Interviewer: The target is the bacterial addiction module toxin RelE: MPLHIVRKLQAWIDDVEDVGLSEVRKIPGYHDEPLKGNRTGQRSIRLSKAYRAIYIIDQEGTIEIVKLLEISKHGY

The starting antibody Fv, numbered sequentially along each chain, is: VH: QVQLVQSGAEVKKPGASVKVSCKGSGYTFTDYVMHWVRQAPGQRLEWIGEIFTDTGYTKYNQKFKGRVTLTVDISASTAYMELSSLRSEDTAVYYCARTDFDIFYYLDIWGQGTLVTVSS VL: DVVMTQSPLSLPVTPGEPASISCRSSQSLDRVRLSNGLNWYLQKPGQSPQLLIYGVSNRASGVPDRFSGSGSGTDFTLKISRVEAEDVGVYYCMQSNLYPFTFGQGTKVEIK

The two are predicted to dock like this:
């Protein structure tokens, strides 16, 4: 995984720890959005055009990164 | 090369709706977020909202929430803005503009603008 | 909402002279780990806005180096080192740090 992607993910984690998720969601640069379908209840941030991190918030408010995805070209 | 081409000017009566189109060409449509911005005569530029062109997820300026709907047709590389319950103060030039999915979040390419006139 | 305030609103200049435009935000645009979302646009007469500066100080592709941006916190400045006739139009700052995106009033630059 590219080093600059790891660094952006770490920056997001650190921002969430510093100011909380509700404030970080107001930051457009992370592109936070809810997911649908079989990932309903999960959310993503975009680390680049090619990489997303998928996370959940458990019942106790703990944030867990459940997957780091590489988005290749759409299969067209 | 890269361009955003919008539909033509519209004249509407109060209470009607308008739907403006914005076709992107020369780039991969789903790599960019599409935004809508308007400029009323003598007024500031005003951000209306954005749509993630690949997922259809939208964010709206609260000022327009309930009256504006943003959609995309990926196969046509076209974004749409529909504004309902029009009033005279909605008379403005409406622009589409795009942003890369990037940590710098700025509008790099703008459409030519669509004049919407709301009059009795 | 973050309110952006530009000064001056009208800026007549003589060609070859420098110009400076101020933009202030109602709250700090400093981010902990992402770049500031303070951007500058030029709207030439009869045209759409065009990007000049993004992230406070980064020139967009094709923008001459006579344009420079600076600032932090709540205070930002666009400078044109030597104004040319093609630089006339209305200049806007925009913040993209927090939803909703907001613009300044615009500064009309014209040749006197």
């Amino acid at each position: 995984m590219p080093l600059h992607i790891v660094r952006k993910l770490q920056a997001w984690i650190d921002d969430v720890e510093d100011v909380g998720l509700s404030e970080v969601r107001k930051i457009p640069g992370y592109h936070d959005e809810p997911l649908k379908g079989n990932r309903t209840g999960q959310r993503s941030i975009r680390l680049s055009k090619a990489y997303r991190a998928i996370y959940i918030i458990d019942q106790e408010g703990t944030i867990e990164i459940v997957k780091l995805l590489e988005i290749s070209k759409h299969g067209y | 090369q890269v361009q955003l081409v919008q539909s033509g000017a519209e004249v509407k009566k109060p209470g009607a709706s308008v739907k403006v189109s914005c076709k992107g060409s020369g780039y991969t449509f789903t790599d960019y977020v599409m935004h809508w911005v308007r400029q009323a005569p003598g007024q500031r530029l005003e951000w209306i909202g954005e749509i993630f062109t690949d997922t259809g997820y939208t964010k709206y300026n609260q000022k327009f929430k309930g009256r504006v709907t943003l959609t995309v047709d990926i196969s046509a590389s076209t974004a749409y803005m529909e504004l309902s319950s029009l009033r005279s103060e909605d008379t403005a030039v409406y622009y589409c503009a795009r942003t890369d999915f990037d940590i710098f979040y700025y509008l790099d390419i703008w459409g030519q603008g669509t004049l919407v006139t709301v009059s009795s | 909402d973050v309110v952006m305030t530009q000064s001056p609103l009208s800026l007549p200049v003589t060609p070859g002279e420098p110009a400076s435009i101020s933009c202030r935000s109602s709250q700090s645009l400093d981010r902990v780990r992402l770049s500031n979302g303070l951007n500058w646009y030029l709207q030439k007469p009869g045209q759409s806005p065009q990007l000049l500066i993004y992230g406070v100080s980064n020139r967009a592709s094709g923008v001459p180096d006579r344009f420079s941006g600076s600032g932090s916190g709540t205070d930002f400045t666009l400078k044109i080192s030597r104004v040319e006739a093609e630089d006339v139009g209305v200049y806007y700052c925009m913040q993209s740090n927090l939803y909703p995106f907001t613009f300044g009033q615009g500064t009309k630059v014209e040749i006197k």

Designer: Every structure and effect described here comes from a computed model of the interface, with nothing measured.

Interviewer: What does heavy-chain D54R, in CDR-H2, do?

Designer: It is predicted to destabilize the complex severely. The aspartate forms salt bridges with target R46 and R52, while the arginine cannot be placed reliably. A positive charge is probably unwelcome beside those arginines.

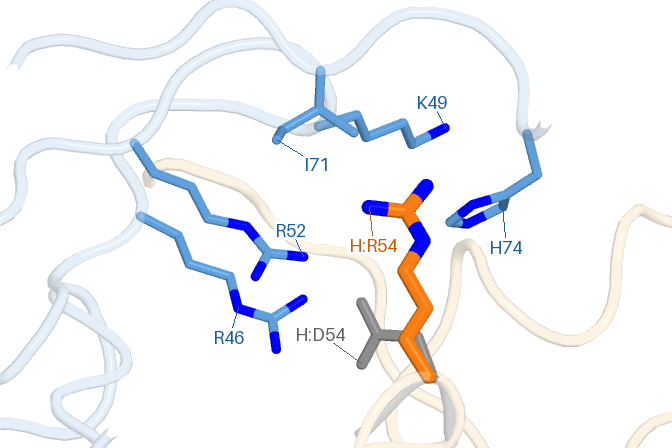
Heavy-chain D54R laid onto the earlier pose, with the old side chain gray, the new one orange and target R46, K49, R52, I71 and H74 blue. These views use one predicted model apiece and draw its polar contacts as dashes; the text goes by what most predictions agree on, which may be fewer bonds.

Interviewer: And its neighbor, heavy-chain T55S?

Designer: The modelled interface is essentially unchanged. Serine keeps the hydrogen bond to target E33, though threonine's packing there goes, as does the contact between heavy-chain D31 and target K49. A small hydroxyl side chain seems sufficient. The parent sequence keeps threonine.

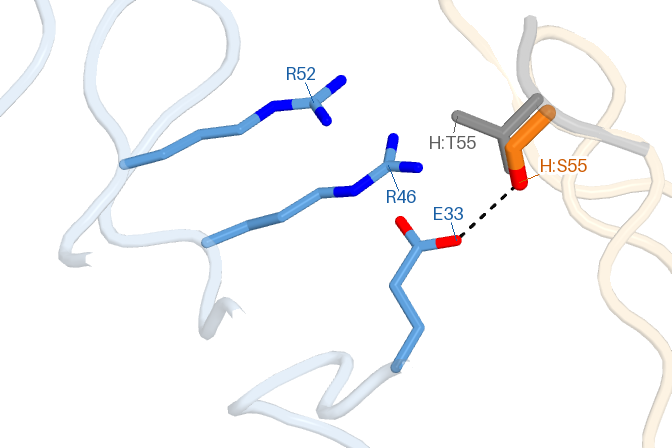
Heavy-chain T55S with target E33, R46 and R52.

Interviewer: How does heavy-chain D54G fare?

Designer: It brings a large predicted loss. Glycine has no dependable position in the model and no side chain to pair with target R46 and R52. This suggests that losing the salt bridges is costly even without an opposing charge.

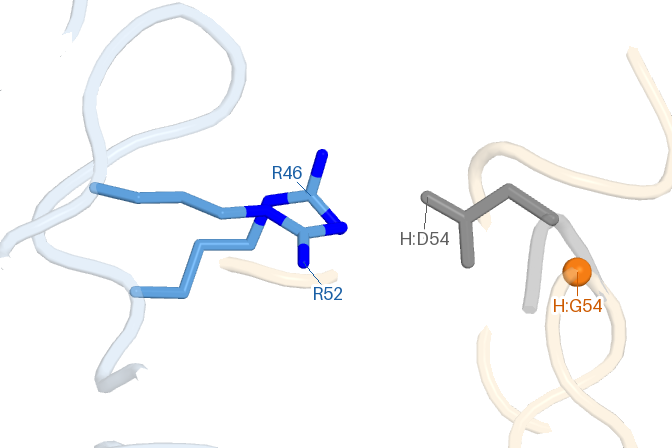
Heavy-chain D54G with target R46 and R52.

Interviewer: What about light-chain Y99I, in CDR-L3?

Designer: The modelled interface improves. Tyrosine rests against target K26 and P28; isoleucine stays against K26 and adds a backbone-to-backbone hydrogen bond with it. The smaller side chain may let the main chains approach, although heavy-chain I103 loses contact with target K8. Y99I enters the parent sequence.

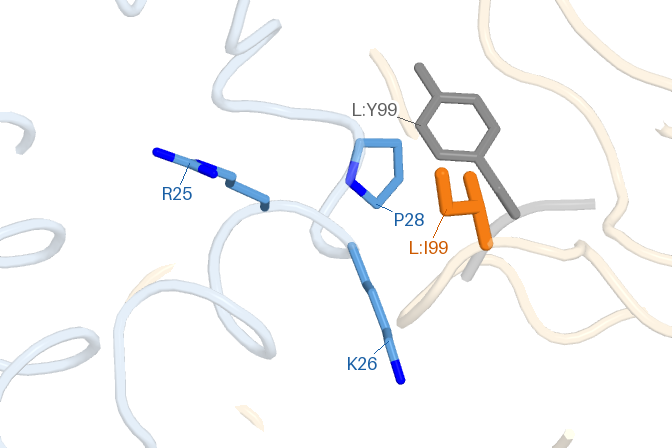
Light-chain Y99I with target R25, K26 and P28.

Interviewer: The next step is heavy-chain F52D, in CDR-H2. What happens?

Designer: The calculation disfavors it. Phenylalanine lies against target H31 and E33. Aspartate keeps those contacts, hydrogen-bonds to H31 and forms a salt bridge with target R46, but it puts negative charge near E33. Among other shifts, heavy-chain K59 loses its hydrogen bond to the backbone of target D32. The new polar contacts apparently fail to cover these costs.

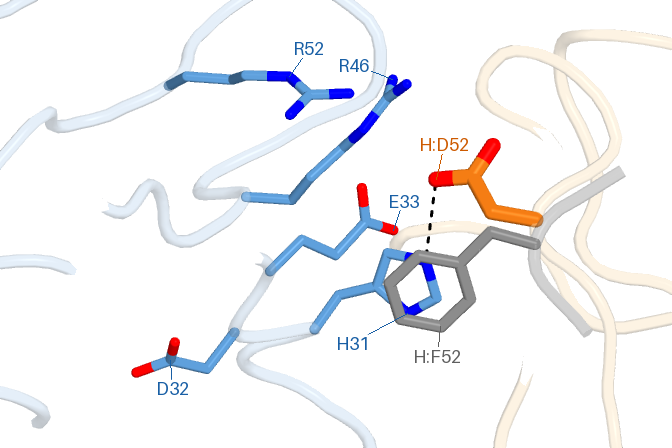
Heavy-chain F52D with target H31, D32, E33, R46 and R52.

Interviewer: And light-chain V32F, in CDR-L1?

Designer: This one is predicted to stabilize the complex. Valine has no consistent contact, whereas phenylalanine reaches target D15, V19 and I27, plausibly covering a hydrophobic patch beyond valine's reach. Light-chain R31 also gains a salt bridge with target E23. The mutation is carried forward.

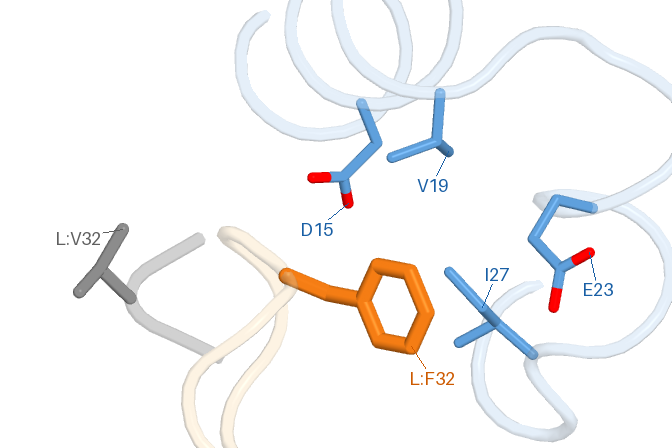
Light-chain V32F, the old binder laid onto the new pose, with target D15, V19, E23 and I27.

Interviewer: What comes of light-chain F101L, in CDR-L3?

Designer: A predicted gain, so it joins the parent sequence. Phenylalanine sits against target P28 and leucine only grazes it, so the contacts do not explain the improvement.

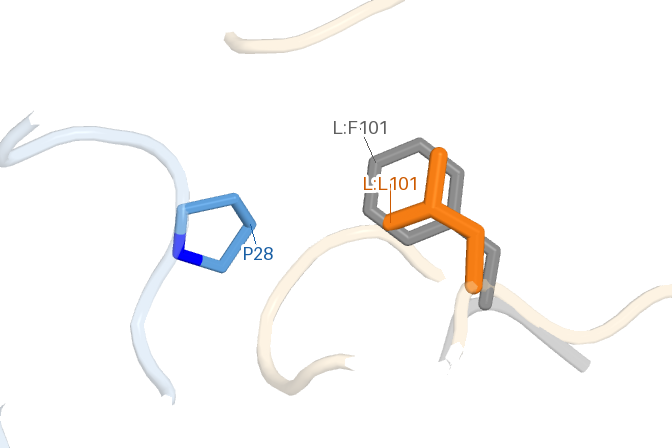
Light-chain F101L with target P28.

Interviewer: How about light-chain R33E, in CDR-L1?

Designer: The predicted effect is negative. Arginine lies along a target helix at A11, D14 and D15, forming salt bridges with D14 and D18. Glutamate keeps some packing and the backbone hydrogen bond to D15, but loses the bridges and brings its charge near D14 and D15. This acidic surface appears to prefer a positive partner.

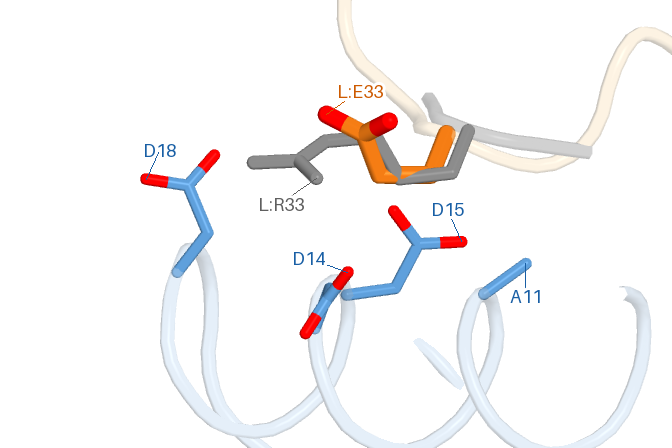
Light-chain R33E with target A11, D14, D15 and D18.

Interviewer: And light-chain L98D, in CDR-L3?

Designer: The modelled interface deteriorates sharply. Leucine packs against target K26, while aspartate merely brushes K26 and P28 and makes no salt bridge. Light-chain I99 also loses its packing on K26, and light-chain F32 its contact with target E23. The lysine seems to serve here as a hydrocarbon surface, which an acid covers poorly.

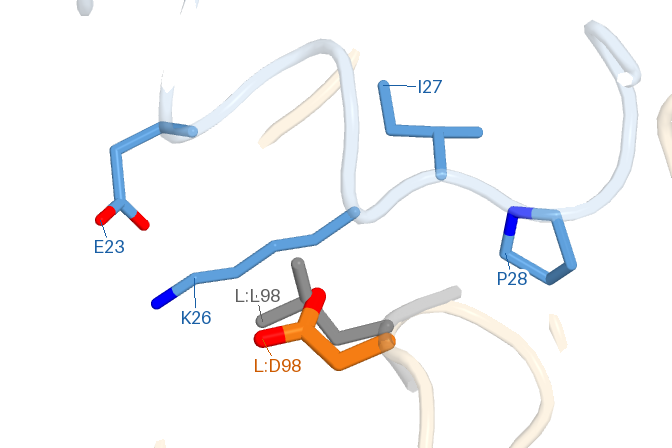
Light-chain L98D with target E23, K26, I27 and P28.

Interviewer: What does heavy-chain F101L do in CDR-H3?

Designer: Its predicted effect is neutral. Leucine touches target H31, R46 and K49 just as phenylalanine does, so the aromatic ring seems dispensable. The parent sequence stays as it is.

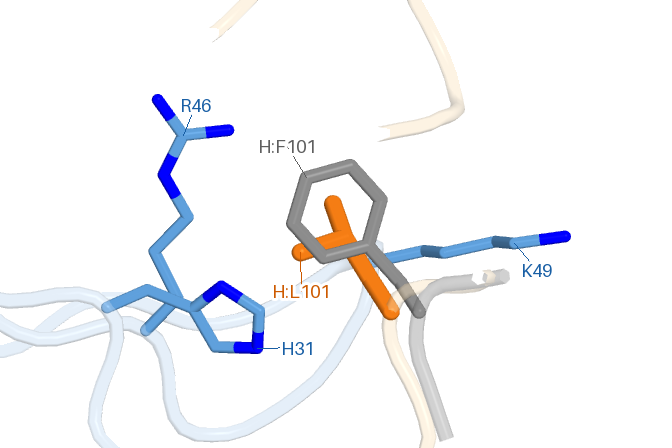
Heavy-chain F101L with target H31, R46 and K49.

Interviewer: Back in CDR-H2, what about heavy-chain D54T?

Designer: It is a predicted loss. Aspartate bridges to target R46 and R52, despite sitting near the like charge of target E33, and threonine only skims R46. As with arginine and glycine here, the missing carboxylate is the likely cause.

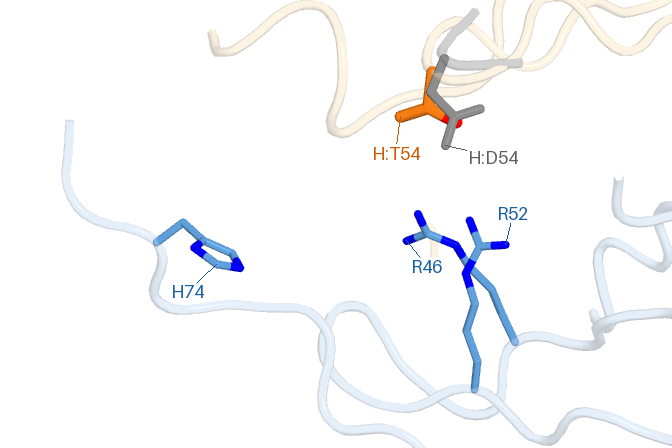
Heavy-chain D54T with target R46, R52 and H74.

Interviewer: And heavy-chain F52S?

Designer: That step is disfavored by the calculation. Serine hydrogen-bonds to target E33 but gives up the ring's packing against H31 and E33. Together with F52D, it suggests that a broad nonpolar surface is worth more here than an added polar bond.

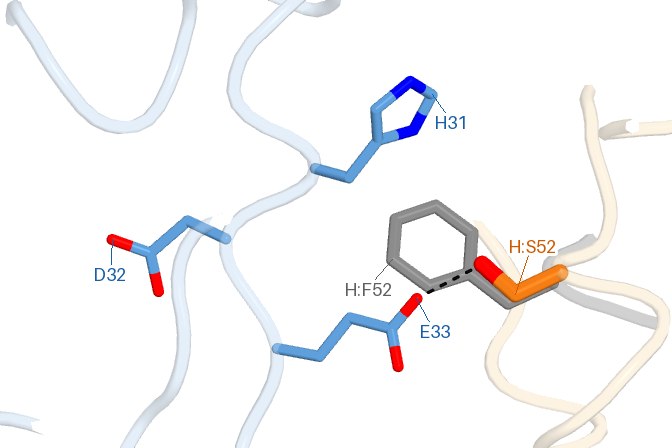
Heavy-chain F52S with target H31, D32 and E33.

Interviewer: How does light-chain R31P, in CDR-L1, turn out?

Designer: It is predicted to destabilize the complex. In the current parent sequence this arginine has no persistent target contact, and proline hardly reaches target D15. Some contacts appear elsewhere, but neighboring light-chain F32 loses its hold on target E23. Proline may reshape the loop, though the direct contacts offer no clear explanation.

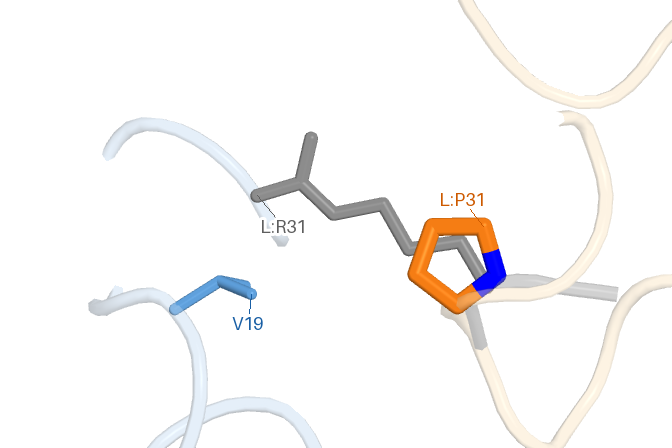
Light-chain R31P with target V19.

Interviewer: What about heavy-chain T55Q?

Designer: The modelled interface deteriorates. Glutamine retains threonine's hydrogen bond to target E33 and adds a backbone hydrogen bond with target K36, so the contacts leave the loss unexplained. Since serine is tolerated, the longer side chain may simply fit less well.

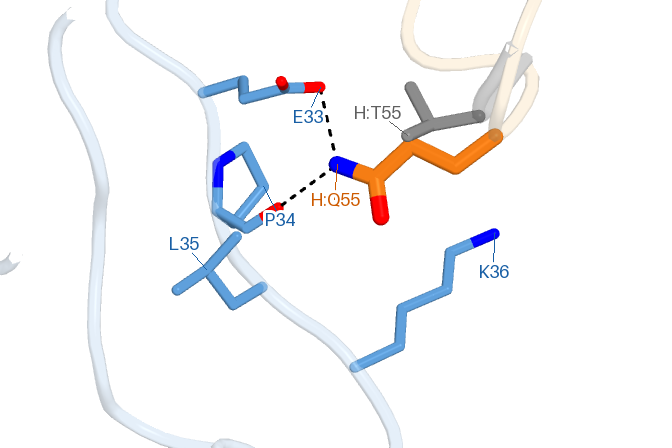
Heavy-chain T55Q with target E33, P34, L35 and K36.

Interviewer: And light-chain F32P?

Designer: The predicted effect is negative. Phenylalanine covers target V19, E23 and I27, whereas proline makes only glancing contact with target D15. Light-chain R33 trades its backbone hydrogen bond to D15 for a salt bridge, and light-chain L34 parts from target K8. Like valine, proline is probably too small to span the patch.

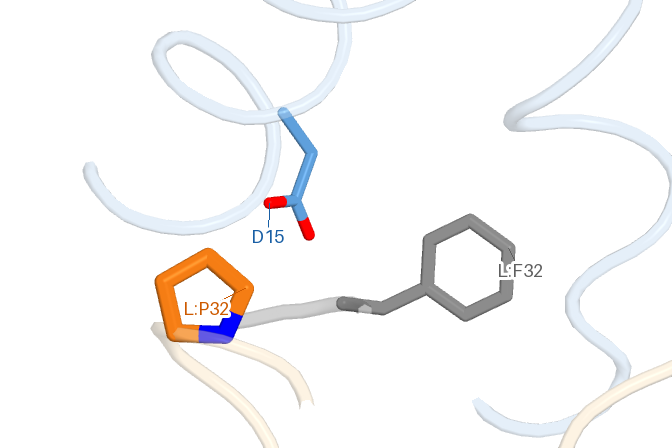
Light-chain F32P, the old binder laid onto the new pose, with target D15.

Interviewer: Which design ranks highest overall?

Designer: The one carrying light-chain V32F/Y99I/F101L. It shows a large predicted gain over the start, and its interface is modelled with moderate confidence. Its sequence is: VH: QVQLVQSGAEVKKPGASVKVSCKGSGYTFTDYVMHWVRQAPGQRLEWIGEIFTDTGYTKYNQKFKGRVTLTVDISASTAYMELSSLRSEDTAVYYCARTDFDIFYYLDIWGQGTLVTVSS VL: DVVMTQSPLSLPVTPGEPASISCRSSQSLDRFRLSNGLNWYLQKPGQSPQLLIYGVSNRASGVPDRFSGSGSGTDFTLKISRVEAEDVGVYYCMQSNLIPLTFGQGTKVEIK

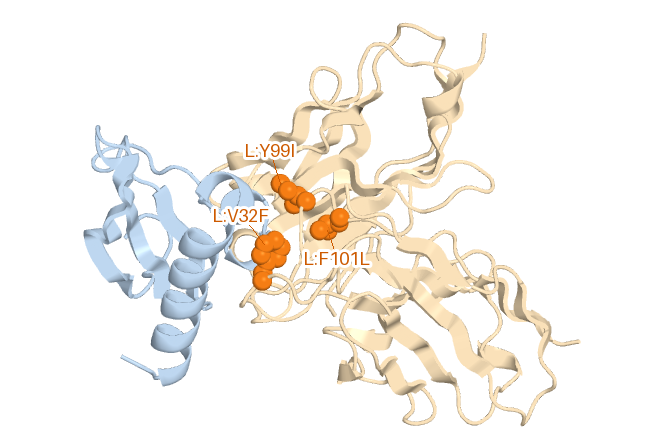
The final complex, with the target pale blue, the binder pale orange and light-chain V32F/Y99I/F101L as orange spheres.

Interviewer: So what does this target want from a binder?

Designer: On the heavy chain, the predictions favor aspartate at 54 facing target R46 and R52, phenylalanine at 52 over target H31 and E33, and a small hydroxyl side chain at 55. Either phenylalanine or leucine serves at heavy-chain 101.

On the light chain, they favor a large hydrophobic residue at 32 for target V19 and I27, arginine at 33 for the acidic helix, and leucine at 98 with isoleucine at 99 around target K26. Leucine is preferred to phenylalanine at light-chain 101, for no evident reason.

They disfavor removing the acid at heavy-chain 54, small polar residues at heavy-chain 52, glutamine at heavy-chain 55, acids at light-chain 33 or 98, and proline at light-chain 31 or 32.